# Side-chain substitutions in a minibinder against a DUF3786 domain

The binding site on this DUF3786 domain-containing protein, from an unclassified Chloroflexota organism, posed a problem of mixed chemistry. Nonpolar side chains lay among acidic and basic ones, so a binder had to cover the surface without depriving charged groups of both water and partners.

Target sequence: MGKGLKHQKLLSLKEIEGPVATHDGFLKHELARRKEALELVDDAARLAEYIGGRLEPIGRGESWSIAKEVFPGIEILFVFQHGDDEFPANLRVLFFGDRIENTRGEDLADLAVACVNHMLRYVRETVQEPPQICLIV

Starting minibinder, 65 residues: MDRDREEMEKVIKIYIRLTKANGLSLEELLERAEEAIAEGKLPEEAMDLLAEEAAKMDEEKKRRQ

A model of the two together, with the target as the first chain:
């Protein structure tokens, strides 16, 4: 559990945009297309360094959790859980920082997807036969 | 359109919007962009988009002054 998150309010995009959220669906769709490729990450610490973020464990049974400050006062937490026999892989995105609630939901979604594309470039560079999604990012 | 370029254009526009909205220095944003280009982390084409937006910001300042 990282000290930087003890007193942070972690918000989903839906929580930021409210009940008529228009970009949460887009974000979830884009994450769903990419999350299986993240099963191939060989070293979460190296992934975090590669994208300019940091490991930020949250102690909830996640496989790894990476935080990245994409703009001063705007941080994104990527929480990944490997799939198993019962459930597919899962990638959840949460936002935090002083400027989160004054930032457009569309912009937050686009920044999150850009970060995940950056993660897929790590997979492309480290895996012998990368999934197709990694080749088009 | 190339997906890398399309994404770059989105991110650049977001950064400019955030800089304006928070009253942060556009000169500092441009300096960081030049450093990123020199390091190979940002394509040189991004500077054109930044320069265009910087010119719009400067023109808006003149109208207000």
């Amino acid at each position: 559990m990282g000290k930087g998150l003890k007193h942070q309010k972690l918000l989903s995009l839906k929580e930021i945009e409210g009940p008529v959220a228009t970009h949460d669906g887009f974000l979830k769709h884009e994450l769903a297309r990419r999350k299986e490729a993240l099963e191939l990450v060989d070293d979460a610490a190296r992934l975090a360094e590669y994208i300019g973020g940091r490991l930020e464990p949250i102690g909830r049974g996640e496989s790894w959790s990476i935080a990245k400050e994409v703009f001063p006062g705007i941080e994104i937490l990527f929480v990944f859980q490997h799939g198993d026999d019962e459930f597919p892989a899962n990638l959840r995105v949460l936002f935090f920082g002083d400027r989160i609630e004054n930032t457009r939901g569309e912009d937050l979604a686009d920044l999150a997807v850009a970060c995940v594309n950056h993660m897929l470039r790590y997979v492309r560079e480290t895996v012998q036969e990368p999934p197709q999604i990694c080749l088009i990012v | 359109m190339d997906r890398d370029r399309e994404e770059m254009e989105k991110v650049i526009k977001i950064y400019i919007r955030l800089t304006k909205a928070n009253g942060l220095s556009l000169e500092e944003l441009l300096e960081r962009a030049e450093e990123a280009i020199a390091e190979g982390k940002l394509p040189e084409e991004a500077m054109d988009l930044l320069a265009e937006e910087a010119a719009k910001m400067d023109e808006e300042k003149k109208r207000r002054q």

All structures were modelled, and every statement about binding is a prediction drawn from them rather than a measurement.

The starting binder engaged the target mainly through its first helix. Binder D4 and E7 paired with target R121, binder I14 and R17 met target D107, and binder L18 rested against target F71 and I74. Each step altered the running best binder and was compared with it.

## 1. I14H

The I14H mutant looked like a large setback in the prediction. Binder I14, midway along the first helix, had packed against target D107 and L111, whereas the histidine variant could not be placed reliably. A flat, polar ring was probably a poor partner for the target leucine. I14 was retained.

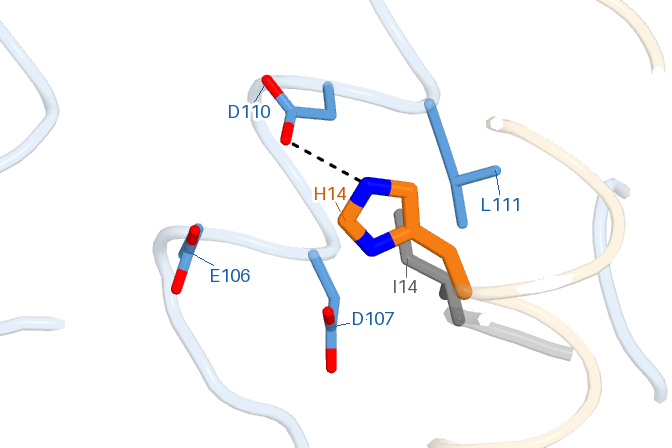
Binder I14H, with the old side chain in gray, the new one in orange, and target E106, D107, D110 and L111 in blue. In every panel, a dashed line is a polar contact in that particular model; the text goes by what most predictions agree on, which may be fewer bonds.

## 2. R17S

The R17S variant showed poorer predicted binding. Binder R17, on the first helix, had formed a salt bridge with target D107 and lain against target R104 despite their shared charge. With serine, the binding geometry became uncertain. Arginine's reach and ion pair apparently outweighed any repulsion, and it was kept.

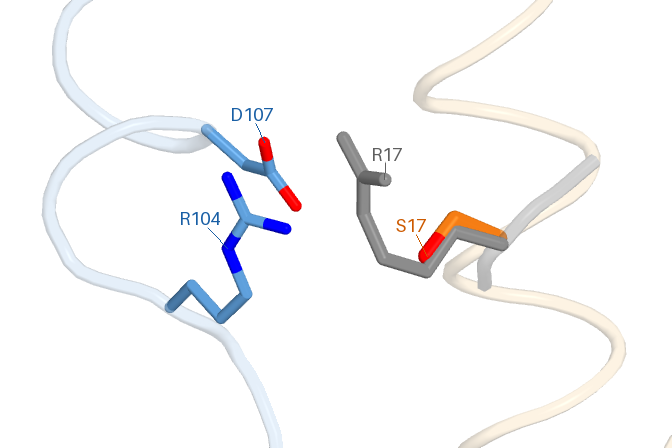
Binder R17S with target R104 and D107.

## 3. E7Q+L24I

Checked in silico, E7Q+L24I looked like a downgrade. On the first helix, binder Q7 still touched target A114 and hydrogen-bonded to N117, but lost glutamate's packing against N117 and its salt bridge to R121. In the following loop, binder I24 kept leucine's contact with target F71 and added R99. The missing charge was a plausible cause, although neither substitution was tested alone. Both were discarded.

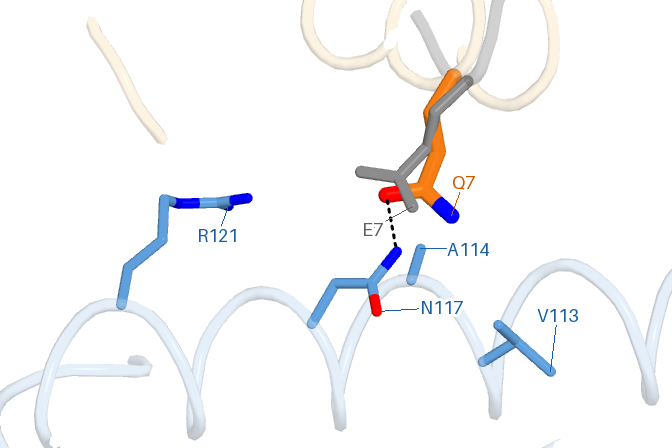
Binder E7Q with target V113, A114, N117 and R121.

## 4. E27R

The E27R mutant appeared to make little difference to modelled binding. Neither side chain at this second-helix position engaged the target consistently. New contacts elsewhere, from binder L18 to target T103 and binder K41 to target G52, brought no evident benefit. The starting design remained the running best.

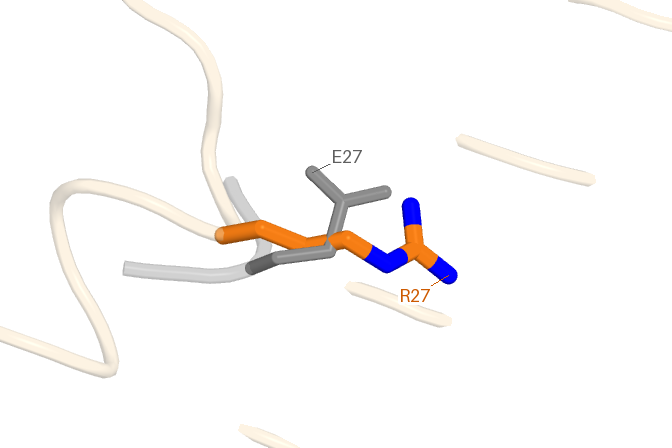
Binder E27R, with no target residue near enough to be drawn.

## 5. D4E

The D4E variant showed better predicted binding and became the running best. Near the start of the first helix, binder D4 had formed a salt bridge with target R121; E4 packed against that arginine instead, and binder L18 gained target T103. The extra methylene may have suited the spacing, but the contacts alone did not explain the gain.

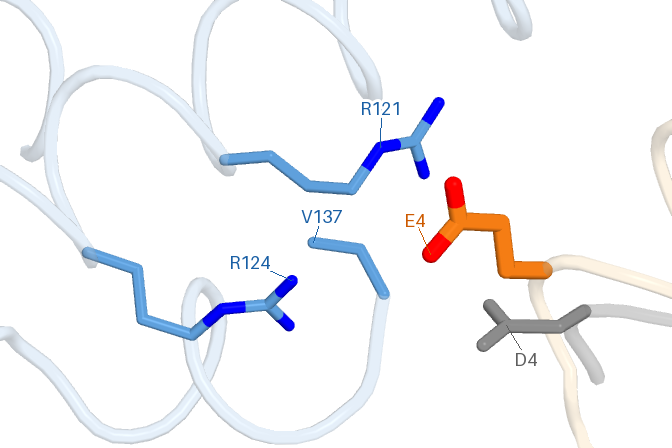
Binder D4E with target R121, R124 and V137.

## 6. E7D

Evaluated computationally, E7D looked neutral and was not adopted. The shorter acid lost its packing against target N117 but preserved the hydrogen bond to it, the A114 contact and the R121 salt bridge. Elsewhere, binder R3 reached target V137, binder Y15 met target F71, and binder K41 made a backbone hydrogen bond with target K68. Either acid seemed able to serve this position.

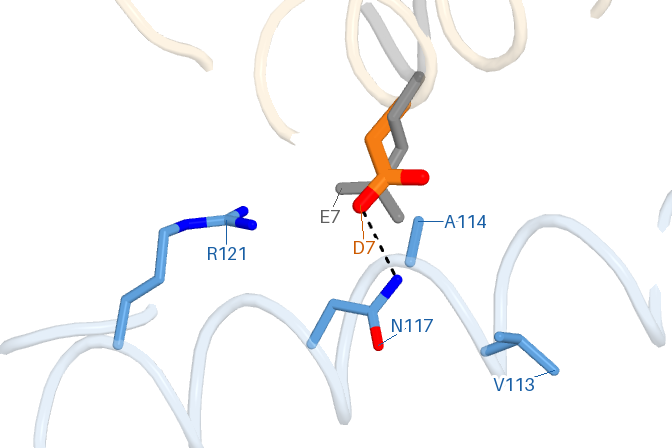
Binder E7D with target V113, A114, N117 and R121.

## 7. N22H

The N22H mutant looked about level with the running best in the prediction. At the end of the first helix, binder H22 gave up asparagine's hydrogen bond to target R99 for one to T103, while packing against R99 and N102. The exchange of polar partners may have balanced out, and N22 stayed.

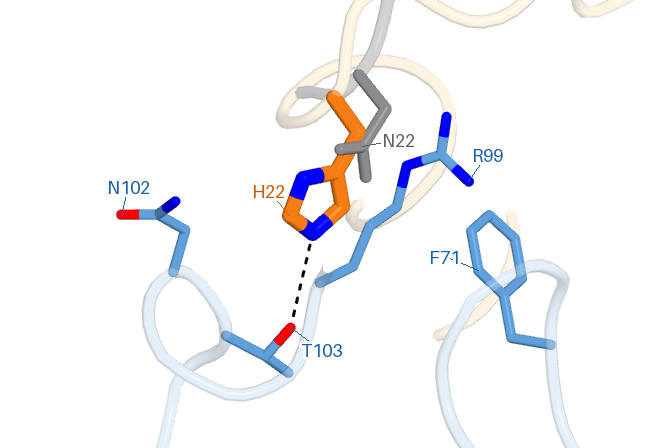
Binder N22H with target F71, R99, N102 and T103.

## 8. K10M+E31A

The K10M+E31A variant showed essentially unchanged predicted binding. On the first helix, binder M10 lay against target D110 as lysine had, suggesting that this contact did not require a positive charge. Binder position 31, on the second helix, had no persistent target partner before or after. The pair was set aside.

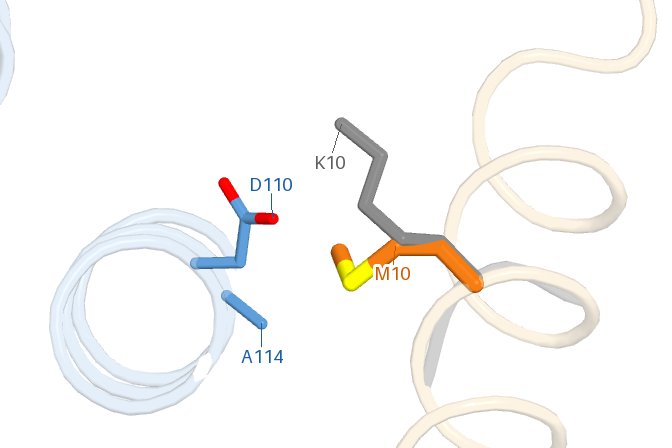
Binder K10M with target D110 and A114.

## 9. L18H

Checked in silico, L18H looked like a severe downgrade. Binder L18, on the first helix, had nestled against target F71, I74 and T103, and its replacement left no dependable model of the complex. Burying histidine's polar nitrogens in this largely nonpolar patch was probably costly. Leucine was retained.

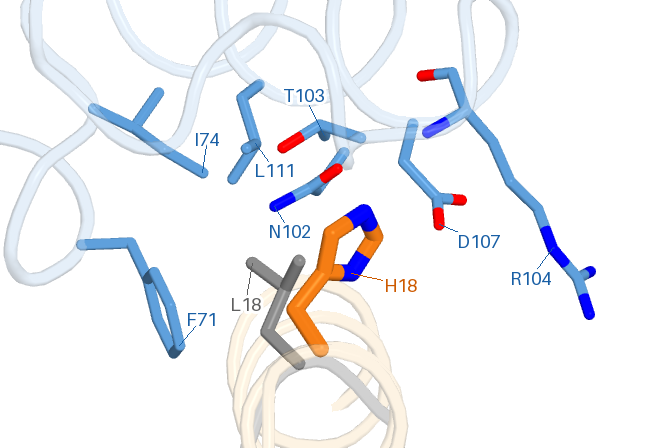
Binder L18H with nearby target residues, including F71, I74, T103 and L111.

## 10. R3K

The R3K mutant appeared neither better nor worse in the calculation. At the tip of the binder's first helix, arginine and lysine each only grazed target I136, so the exchange probably had little to disturb. R3 stayed.

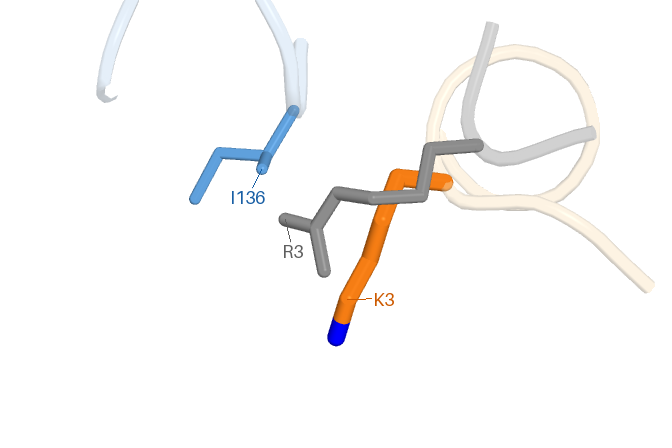
Binder R3K with target I136.

## 11. E7D+K10M

The E7D+K10M variant showed stronger predicted binding, and both substitutions joined D4E in the running best. Binder D7 no longer packed against target N117 but kept that hydrogen bond, the A114 contact and the R121 salt bridge, while binder M10 stayed against target D110. The binder R3, Y15 and K41 contacts of step 6 returned, and Y15 lost its hydrogen bond to the backbone of target V70.

E7D had been neutral alone, as had K10M alongside E31A. Lying about one helical turn apart, the two may have seated the helix better together, although the contacts did not reveal how.

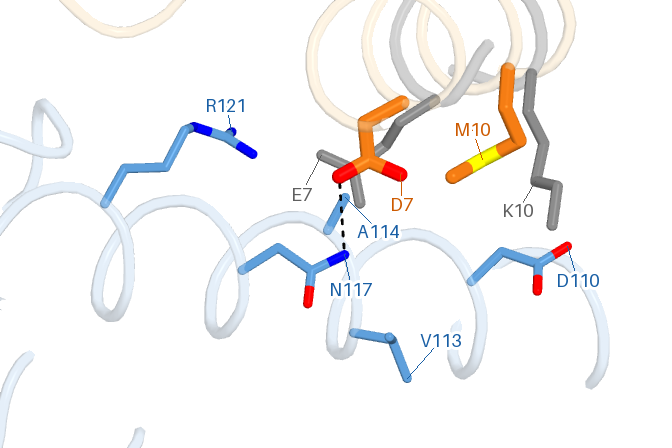
Binder E7D+K10M with target D110, V113, A114, N117 and R121.

## 12. T19G

Evaluated computationally, T19G looked like an upgrade and was carried forward. Binder position 19, late in the first helix, only brushed target F71 with either residue. Farther away, binder K41 gained packing against target E69, and binder E39 came near that same acid, a potentially repulsive arrangement. Glycine usually destabilizes helices, but removing the side chain here may have let the binder settle closer.

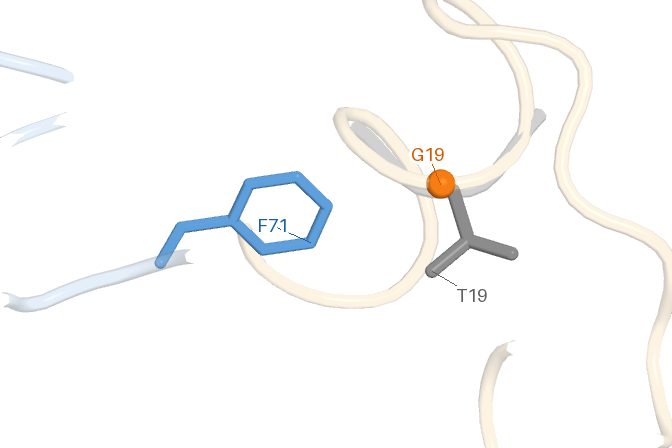
Binder T19G with target F71.

## 13. G19Q

The G19Q mutant looked like a major loss in predicted binding. Contact with target F71 remained marginal, but binder K41 lost its backbone hydrogen bond with target K68, and binder E39 withdrew from target E69. Together with the threonine result, this suggested that bulk at position 19 hindered the approach of another part of the binder. G19 was kept.

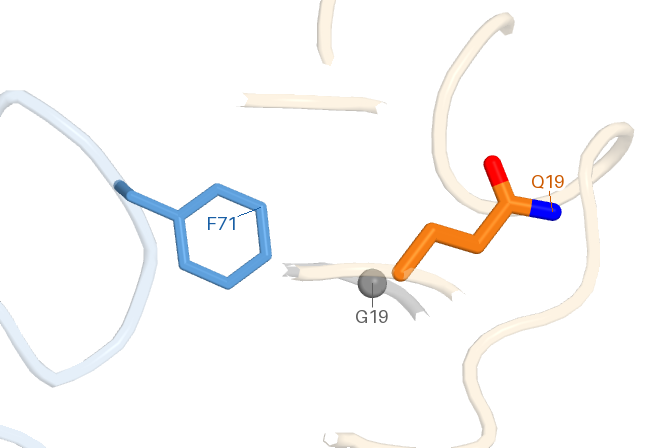
Binder G19Q with target F71.

## 14. N22Y+L24F

The N22Y+L24F variant showed about the same computed binding. Binder N22 had simply rested on target R99, whereas Y22 packed against R99 and N102 and hydrogen-bonded to their backbones and to T103. Binder L24 had scarcely reached target F71, whereas F24 contacted F71, P72 and R99. The cost of stripping water from polar groups may have offset the added contacts. Neither substitution was adopted.

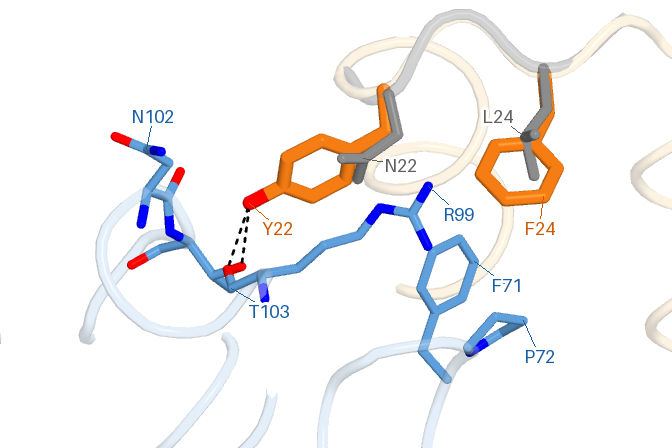
Binder N22Y+L24F with target F71, P72, R99, N102 and T103.

## 15. R32E

Checked in silico, R32E looked like an even trade. Both side chains reached from the binder's second helix to target P72. Because proline is uncharged, the contact probably depended on the aliphatic stem that arginine and glutamate share. R32 remained.

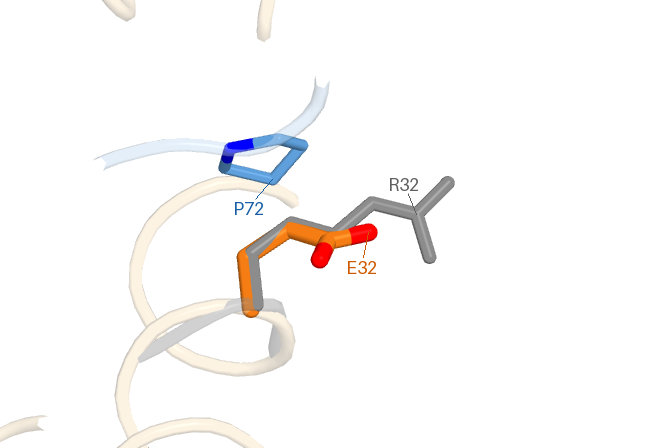
Binder R32E with target P72.

## 16. V11P

The V11P mutant looked far weaker in the prediction and was rejected. Binder V11 had packed against target L111, but the proline variant had no well-defined placement. Proline lacks the amide hydrogen needed for helical hydrogen bonding and probably distorted the middle of the first helix.

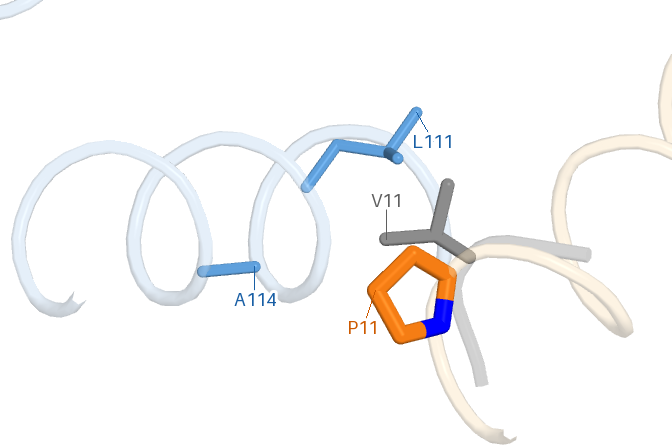
Binder V11P with target L111 and A114.

## The resulting design

The overall best design carried D4E+E7D+K10M+T19G. It was predicted to bind far better than the starting design, and its interface was modelled with confidence.

Final sequence: MDREREDMEMVIKIYIRLGKANGLSLEELLERAEEAIAEGKLPEEAMDLLAEEAAKMDEEKKRRQ

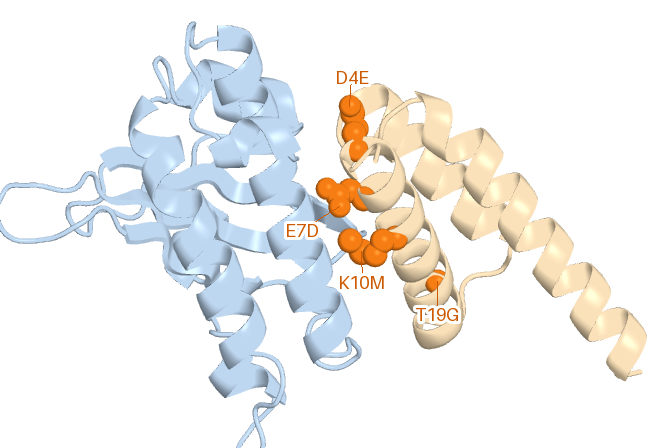
The final complex, with the target in pale blue, the binder in pale orange, and side chains that differ from the start as orange spheres.

## What this target wants from a binder

The predictions favored an unbroken first helix with an aliphatic center: binder V11 and I14 against target L111, and binder L18 against target F71, I74 and T103. Around this center they favored arginine at binder position 17 for target D107, glutamate at position 4 for target R121, and an acid at position 7 for target N117 and R121, best as aspartate combined with methionine at position 10. Glycine was the preferred residue of those tried at position 19.

The changes to avoid were histidine at binder position 14 or 18, proline at 11, glutamine at 19, serine at 17 and, less certainly, loss of the charge at 7. Positions 3, 22, 27 and 32 tolerated the substitutions tried, and extra aromatic contacts at positions 22 and 24 brought no predicted gain.